Fitting an antibody to the charged loops of yeast LST7

This site on Saccharomyces cerevisiae LST7 poses a mixed chemical problem. Acidic and basic side chains lie among greasy ones, so a binder must cover the nonpolar patches while giving polar groups partners to replace the water they lose. All structures and binding outcomes here are computed, not measured.

Target: MSSTVISLAHFCDKHGPRIISVTQSAEKGTLGEELLVPDYPTESYCESCLLQFPEESTRSMRCFIEDVPFITTQYSSIRYQLLNSIIKRAFSEETMIYDNMPFIFFDDLRGLNLVIGFKLYDENARGNERRYCFILTVDSRSHDDSMKMLSEHWNFIIGGFDKMIAYIKNIHKSEFLGKNKTVENNLETLNNNAFIGSYLRANKSKFGRNLVSLTDDKFLFVRIHKWNSFLLHTVMNENKLP

Starting antibody Fv: VH: QITLKESGPTLVKPTQTLTLTCTFSGFSLSTSGVSVSWIRQPPGKALEWLASIYWDRSKYNNPSLKSRLTVTKDTSKNQVVLTMTNMDPVDTATYYCARLQDYTYFDSWGQGTLVTVSS VL: DIQMTQSPSSLSTSVGDRVTITCRASQGISSYLAWYQQKPGKAPKLLIYEASSLQSGVASRFSGSGSGTDFTFTISSLQPEDVATYFCQQFYSYPRTFGQGTKLEIK

Backbone model:
Amino acid sequence: MSSTVISLAHFCDKHGPRIISVTQSAEKGTLGEELLVPDYPTESYCESCLLQFPEESTRSMRCFIEDVPFITTQYSSIRYQLLNSIIKRAFSEETMIYDNMPFIFFDDLRGLNLVIGFKLYDENARGNERRYCFILTVDSRSHDDSMKMLSEHWNFIIGGFDKMIAYIKNIHKSEFLGKNKTVENNLETLNNNAFIGSYLRANKSKFGRNLVSLTDDKFLFVRIHKWNSFLLHTVMNENKLP
Amino acid sequence: QITLKESGPTLVKPTQTLTLTCTFSGFSLSTSGVSVSWIRQPPGKALEWLASIYWDRSKYNNPSLKSRLTVTKDTSKNQVVLTMTNMDPVDTATYYCARLQDYTYFDSWGQGTLVTVSS
Amino acid sequence: DIQMTQSPSSLSTSVGDRVTITCRASQGISSYLAWYQQKPGKAPKLLIYEASSLQSGVASRFSGSGSGTDFTFTISSLQPEDVATYFCQQFYSYPRTFGQGTKLEIK
């Protein structure tokens, strides 16, 4: 059975390319219970790789649109082994793509993949940047069906990813500008802190930050889940993908 | 057309146990981040959150009422039940059930039921 | 627990006037604040969520602003049907806590 999924991935300073979350649908009229938790215990996740939901310790989120369950869950290399090649390929061309320019590629095992990358400033990251992408993966045994779906929904899918990326960039910018006022004031009044600031910068590369911390939005992954579920539902409902 | 309705006794004697039922429709408690919560309002006073129960049976109780509160659900009947032990006249209030969405705020409320605790 | 303090506790103004109600949190809560309207004998009704976003079906004369600890709720032009008590509520953490309320009356 073919499936269409949306992934959020990043380039982790410690682990390289990693998927943070996978959003997918289950059969209409079911609860999709088998998708809510990983099949196996996951290895320790570093902070920057962690999918983080507010007020609960769950690793999954479920919603329903017209009786179809949509589930976003923490990535597991055991459960989603075939996505490893997708993310490695997506980030191997990263420097030319992080201007919101979409690209597509085929993978022999996972089929058609549509990728849009973006960057966020993070002083704790190597090179002061964290690299992310959204990936639509159409895992179908029919290349014609995959290409038809993509061509019919191109503007919708790209526009949907662009809107979510714009949202993330805007709330990240607001958080960054708020902190910069404080830093700016401190630098103007304390010349001795130039040495201390240099020392602290040398040590910051070891502390990863997850997307919730970078945006100061504890509900960010709830919003991403609902938006990606809406995008998947629209594409799958209108095309009735096999 | 989300609805919630509180039911149960309107008069309770001190030391007795209050049991209130919230019957709801138009939404699913199987959705992540959705809770049916209990809030009370003493006459002329502020609202006080009591308890919340989520889709995965996670529960949150107001620490000021700690062991007095039990919240349970019956998904097949679309019901959530609040049990509050050792009632006292200071517990006289209108009791509401409400839907909390996306781990956030209360976007739909029942009409409330006044519970009077007097000897 | 995060304490929510509203000001004023009551307010009496004329139809058409601009109404302003403030809410202060005992610690930073980002923008995780909601405003409710409660008419006598009725349940609260959500008006504003996430400090400034208007709930669907709510009149555009209602608005909210603020972040951190200081929040403001505004009715741009008071209407007779706006007579009610208004509450803020934080959803930053548990326990969820509410302001004491502001009772709004018409002169």

Numbering runs sequentially along each chain, and antibody residues are marked heavy or light. The starting design is the first running best.

Candidate 1. Problem: Suppose heavy S30->T + heavy Q101->E + light Q55->E are introduced. What happens to binding? Solution: Probably little, and the edits are dropped. In CDR-H1, heavy T30 keeps serine's backbone hydrogen bond to target R62 and its contact with F64, and also reaches target L31. Heavy 101 only grazes target K226 either way, and light 55 stays out of contact.

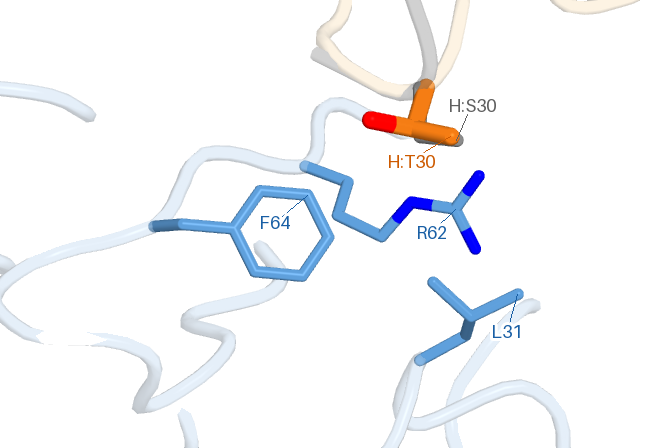
Heavy S30->T beside target L31, R62 and F64, with the old side chain gray, the new one orange and target residues blue. Dashes in these pictures mark polar contacts in a single prediction; the text goes by what most predictions agree on, which may be fewer bonds.

Candidate 2. Problem: Does heavy D56->E + heavy R57->G reduce binding? Solution: Yes, predicted binding falls, so the running best stands. In CDR-H2, heavy D56 sits near the like charge of target E56, whereas the longer glutamate hydrogen-bonds to target S57 and rests against T58. Those contacts do not explain the loss. Heavy 57 has no lasting target contact, but glycine there may loosen the loop.

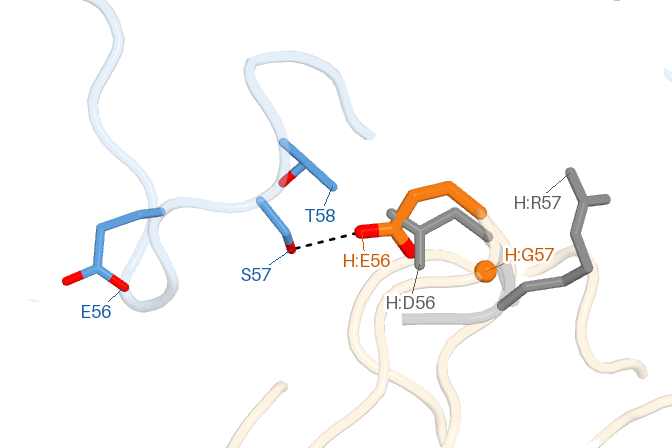
Heavy D56->E + heavy R57->G near target E56, S57 and T58.

Candidate 3. Problem: Is heavy R57->N predicted to strengthen or weaken binding? Solution: Neither; predicted binding stays about the same, and arginine remains. Neither side chain engages the target, which suggests that this positive charge is dispensable.

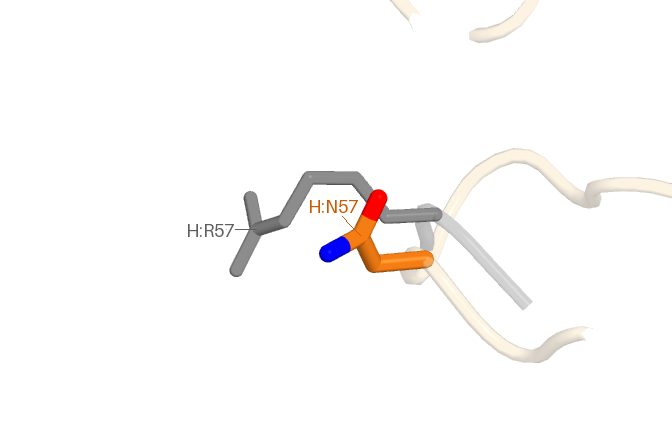
Heavy R57->N, with no target residue close enough to draw.

Candidate 4. Problem: What is the binding outcome of heavy Y54->H + heavy Y60->K + light S30->H? Solution: Severely impaired binding is predicted, and the edits are discarded. Beforehand, heavy Y60 in CDR-H2 hydrogen-bonds to the backbone of target E55, while the other two make no stable contact. Afterwards the antibody cannot be placed reliably, so contacts cannot identify a cause.

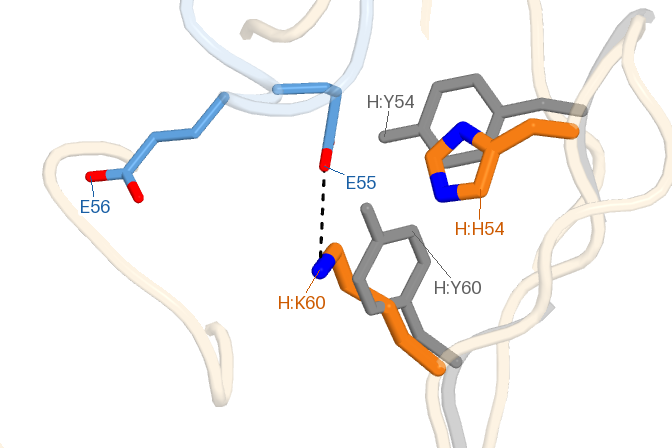
Heavy Y60->K + heavy Y54->H with target E55 and E56.

Candidate 5. Problem: Suppose heavy D56->E + heavy S58->K + heavy K59->T + light S30->N are introduced. How does binding respond? Solution: It likely improves greatly, and this becomes the running best. In CDR-L1, light N30 hydrogen-bonds to the backbone and side chain of target D216, where serine had no partner. Heavy 56 sheds its like-charge encounter and just brushes target T58. Heavy K58 newly skims target S57, heavy 59 remains unengaged, and heavy Y103 loses contact with target F219. The new amide bonds and reduced repulsion are plausible causes, but no edit is isolated.

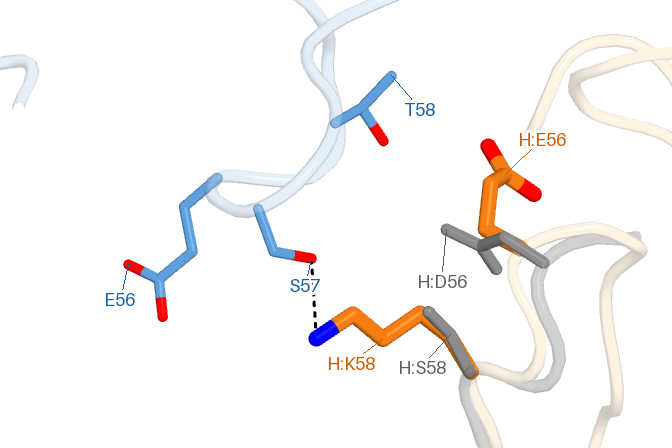
Heavy D56->E + heavy S58->K near target E56, S57 and T58.

Candidate 6. Problem: Does heavy Y60->R + heavy S108->Y reduce binding? Solution: Yes, modelled binding weakens, and the running best is unchanged. Heavy Y60, which now lies against target E55 and hydrogen-bonds to it, gives way to an arginine that forms a salt bridge there. Heavy 108, in CDR-H3, stays off the target. Contacts are also gained elsewhere, including light Y32 with target D217, so the loss has no clear explanation.

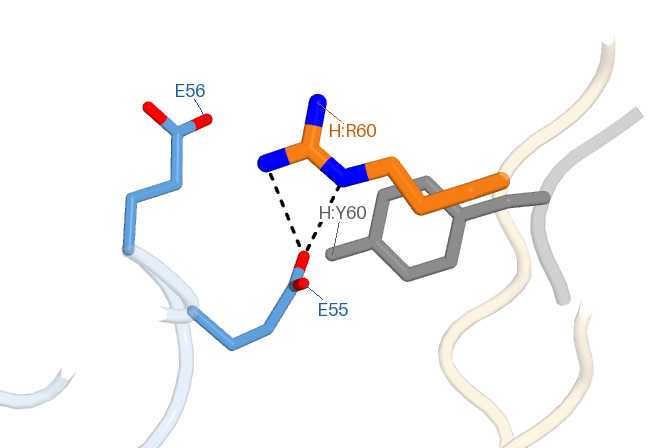
Heavy Y60->R beside target E55 and E56.

Candidate 7. Problem: Is heavy T104->Q predicted to strengthen or weaken binding? Solution: Neither; predicted binding holds level, and the edit is not adopted. Threonine and glutamine both rest on target F219 from CDR-H3, so this position seems to accept either. Heavy Y103 regains its contact with target F219 without evident benefit.

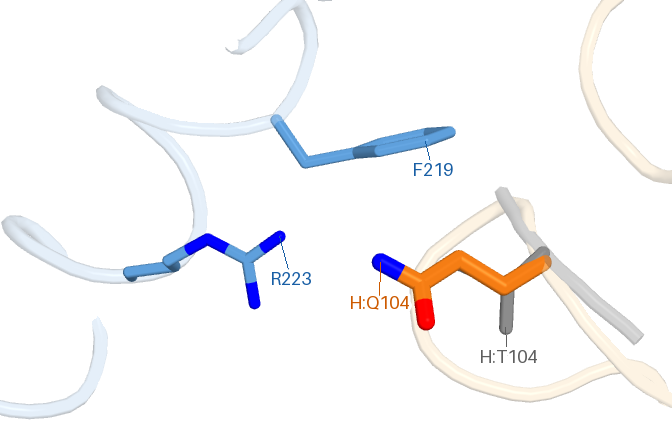
Heavy T104->Q beside target F219 and R223.

Candidate 8. Problem: How does binding fare with heavy Y60->R + heavy T104->Q + heavy S108->Y? Solution: Slightly improved binding is predicted, and all three enter the running best. Heavy R60 again trades tyrosine's contacts for a salt bridge with target E55, heavy Q104 stays against target F219, and heavy Y108 has no partner. Light Y32 gains hydrogen bonds to target D217 and the D216 backbone. Edits that were unfavorable or neutral separately give a small gain together, which the contacts do not fully explain.

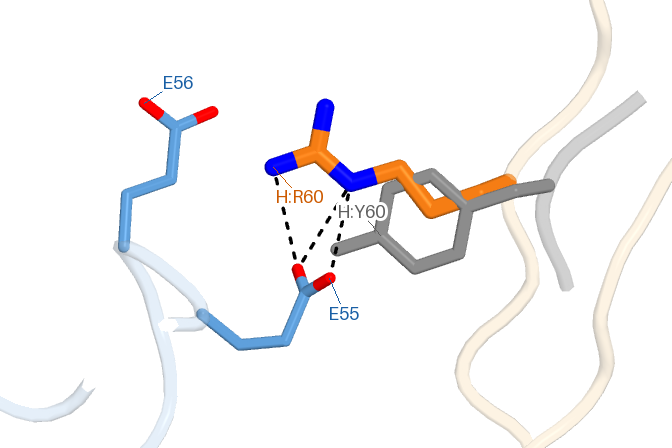
Heavy Y60->R with target E55 and E56.

Candidate 9. Problem: Suppose heavy R57->D is introduced. What happens to binding? Solution: Probably little change, and the edit is left out. This position still has no lasting target contact, which may be why it tolerates charge reversal, even though contacts elsewhere lapse, including heavy K58's hydrogen bond to target S57.

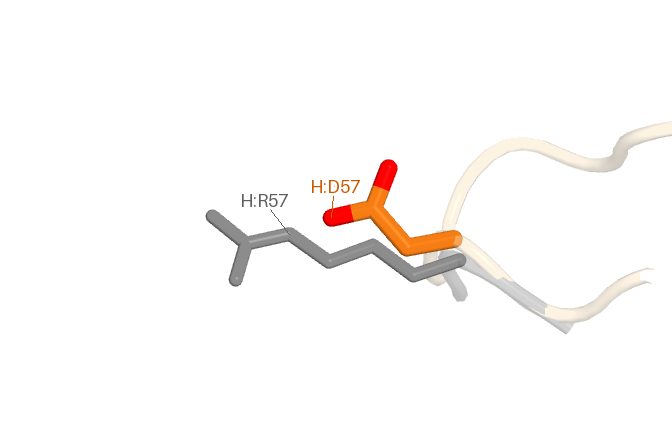
Heavy R57->D, with no target residue near enough to show.

Candidate 10. Problem: Does heavy S30->R reduce binding? Solution: No, predicted binding holds, and the running best stays. Arginine preserves serine's contacts with target R62 and F64 and adds a salt bridge to target D67, while light Y32 loses its bond to target D217. The new charge pair may barely repay the cost of displacing water.

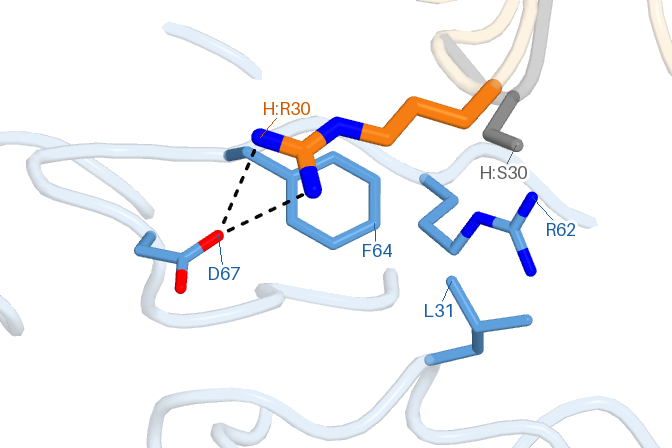
Heavy S30->R among target L31, R62, F64 and D67.

Candidate 11. Problem: Is heavy S35->A + heavy R57->D predicted to strengthen or weaken binding? Solution: Neither; computed binding is about the same, and the pair is set aside. Neither position contacts the target steadily, before or after. Elsewhere, heavy K58 gains a hydrogen bond to target T58, while light Y32 loses those to target D216 and D217.

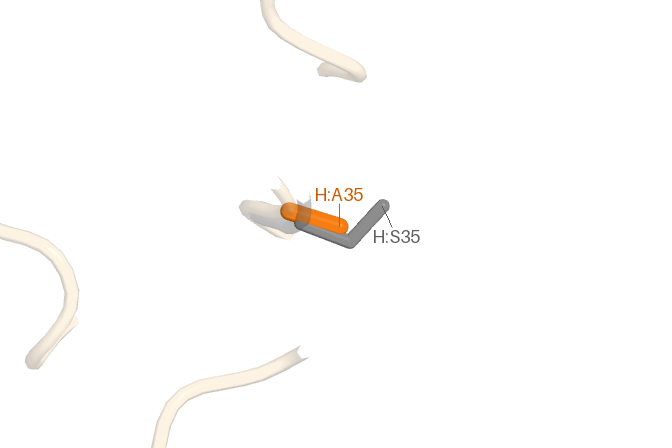
Heavy S35->A, with no target residue within drawing range.

Candidate 12. Problem: What is the binding outcome of heavy Q104->T + light Y94->W? Solution: Essentially unchanged binding is predicted, so the running best remains. Restored threonine meets target F219 as glutamine does. In CDR-L3, tryptophan only grazes target E55, like the tyrosine it replaces, so the larger ring apparently finds nothing more to cover.

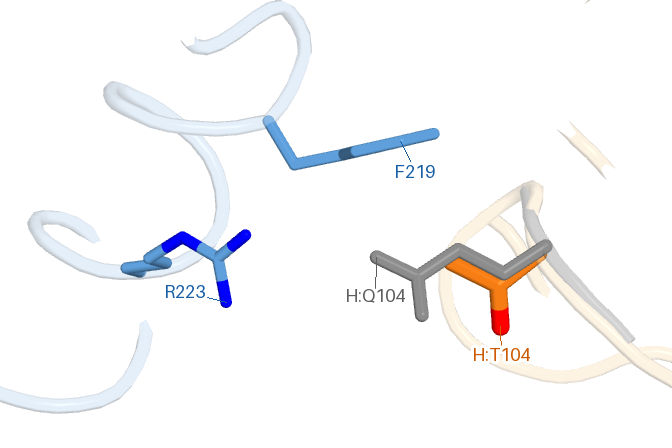
Heavy Q104->T beside target F219 and R223.

Candidate 13. Problem: Suppose heavy S30->R + heavy S35->A + heavy Q104->T are introduced. How does binding respond? Solution: It likely improves slightly, giving a new running best. Heavy R30 adds the salt bridge to target D67, heavy A35 remains out of contact, and heavy T104 keeps touching target F219. Heavy K58 also bonds to target T58, and heavy Y103 reaches target M61. Each edit has appeared in a neutral candidate, so small effects may be adding up.

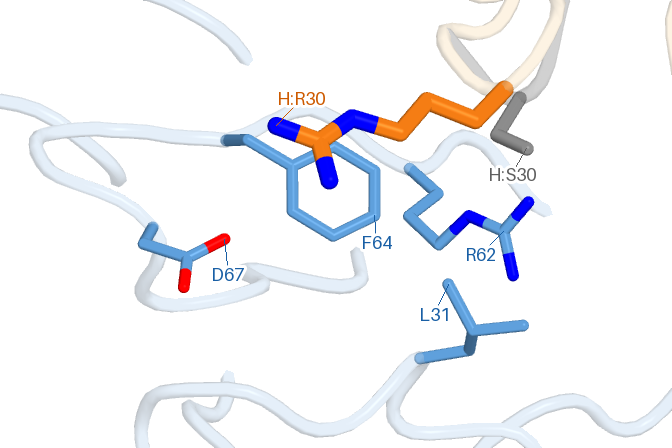
Heavy S30->R with target L31, R62, F64 and D67.

Candidate 14. Problem: Does light Y32->V + light F91->V + light Y92->D reduce binding? Solution: Yes, predicted binding drops sharply, and the edits are rejected. Light Y32 and F91 both press against target F219, and light Y32 also lies along target K218 and hydrogen-bonds to its backbone. Light V32 keeps only the F219 contact, and light V91 scarcely reaches that ring. Light D92 retains the backbone bond to target K218 and adds a salt bridge. Lost aromatic packing probably outweighs that new pair, though the edits are not separated.

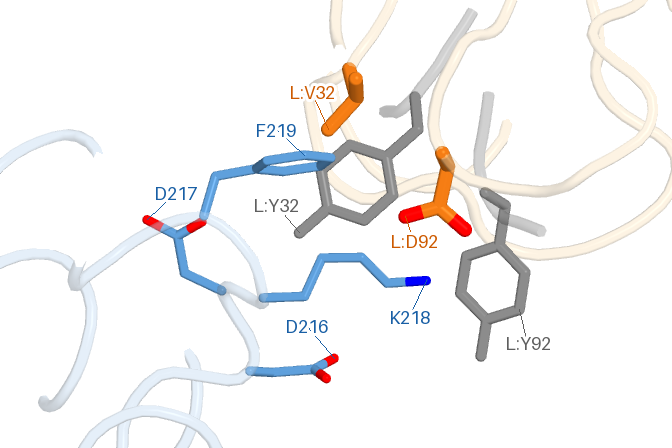
Light Y32->V + light Y92->D near target D216, D217, K218 and F219.

The overall best is candidate 13, predicted to bind far better than the start, with a confidently modelled interface. It carries heavy S30->R + S35->A + D56->E + S58->K + K59->T + Y60->R + S108->Y, together with light S30->N.

Final design: VH: QITLKESGPTLVKPTQTLTLTCTFSGFSLRTSGVAVSWIRQPPGKALEWLASIYWERKTRNNPSLKSRLTVTKDTSKNQVVLTMTNMDPVDTATYYCARLQDYTYFDYWGQGTLVTVSS VL: DIQMTQSPSSLSTSVGDRVTITCRASQGINSYLAWYQQKPGKAPKLLIYEASSLQSGVASRFSGSGSGTDFTFTISSLQPEDVATYFCQQFYSYPRTFGQGTKLEIK

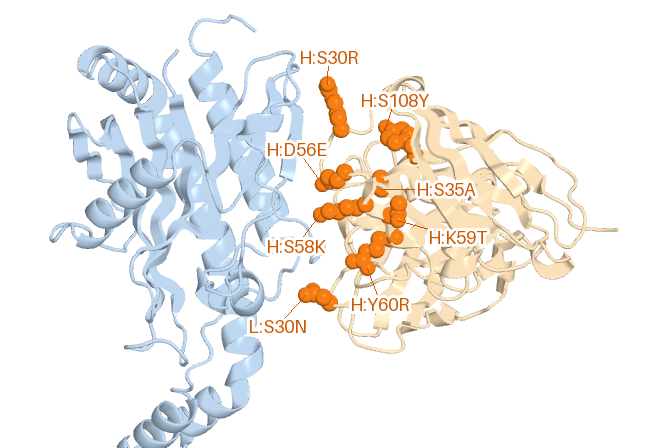
The final complex, with the target pale blue, the binder pale orange and side chains that differ from the start as orange spheres.

The predictions favor aromatic rings at light 32, light 91 and heavy 103 around target F219, with threonine or glutamine at heavy 104. Several other contacts persist but are never edited: heavy S32 and W55 meet target R62, while acidic heavy D102 and light E50 pair with target K226 and R223, respectively.

The largest predicted gain comes with a group of edits that includes an amide at light 30 facing target D216, plus glutamate at heavy 56 and lysine at heavy 58 near target S57 and T58. Arginines at heavy 30 and 60, facing target D67 and E55, are favored only modestly and in combination.

The predictions argue against stripping the light-chain aromatics, and suggest caution with glycine at heavy 57 or replacing heavy Y54 and Y60 together, although each warning comes from grouped edits. On this target, an extra salt bridge does not by itself promise better predicted binding.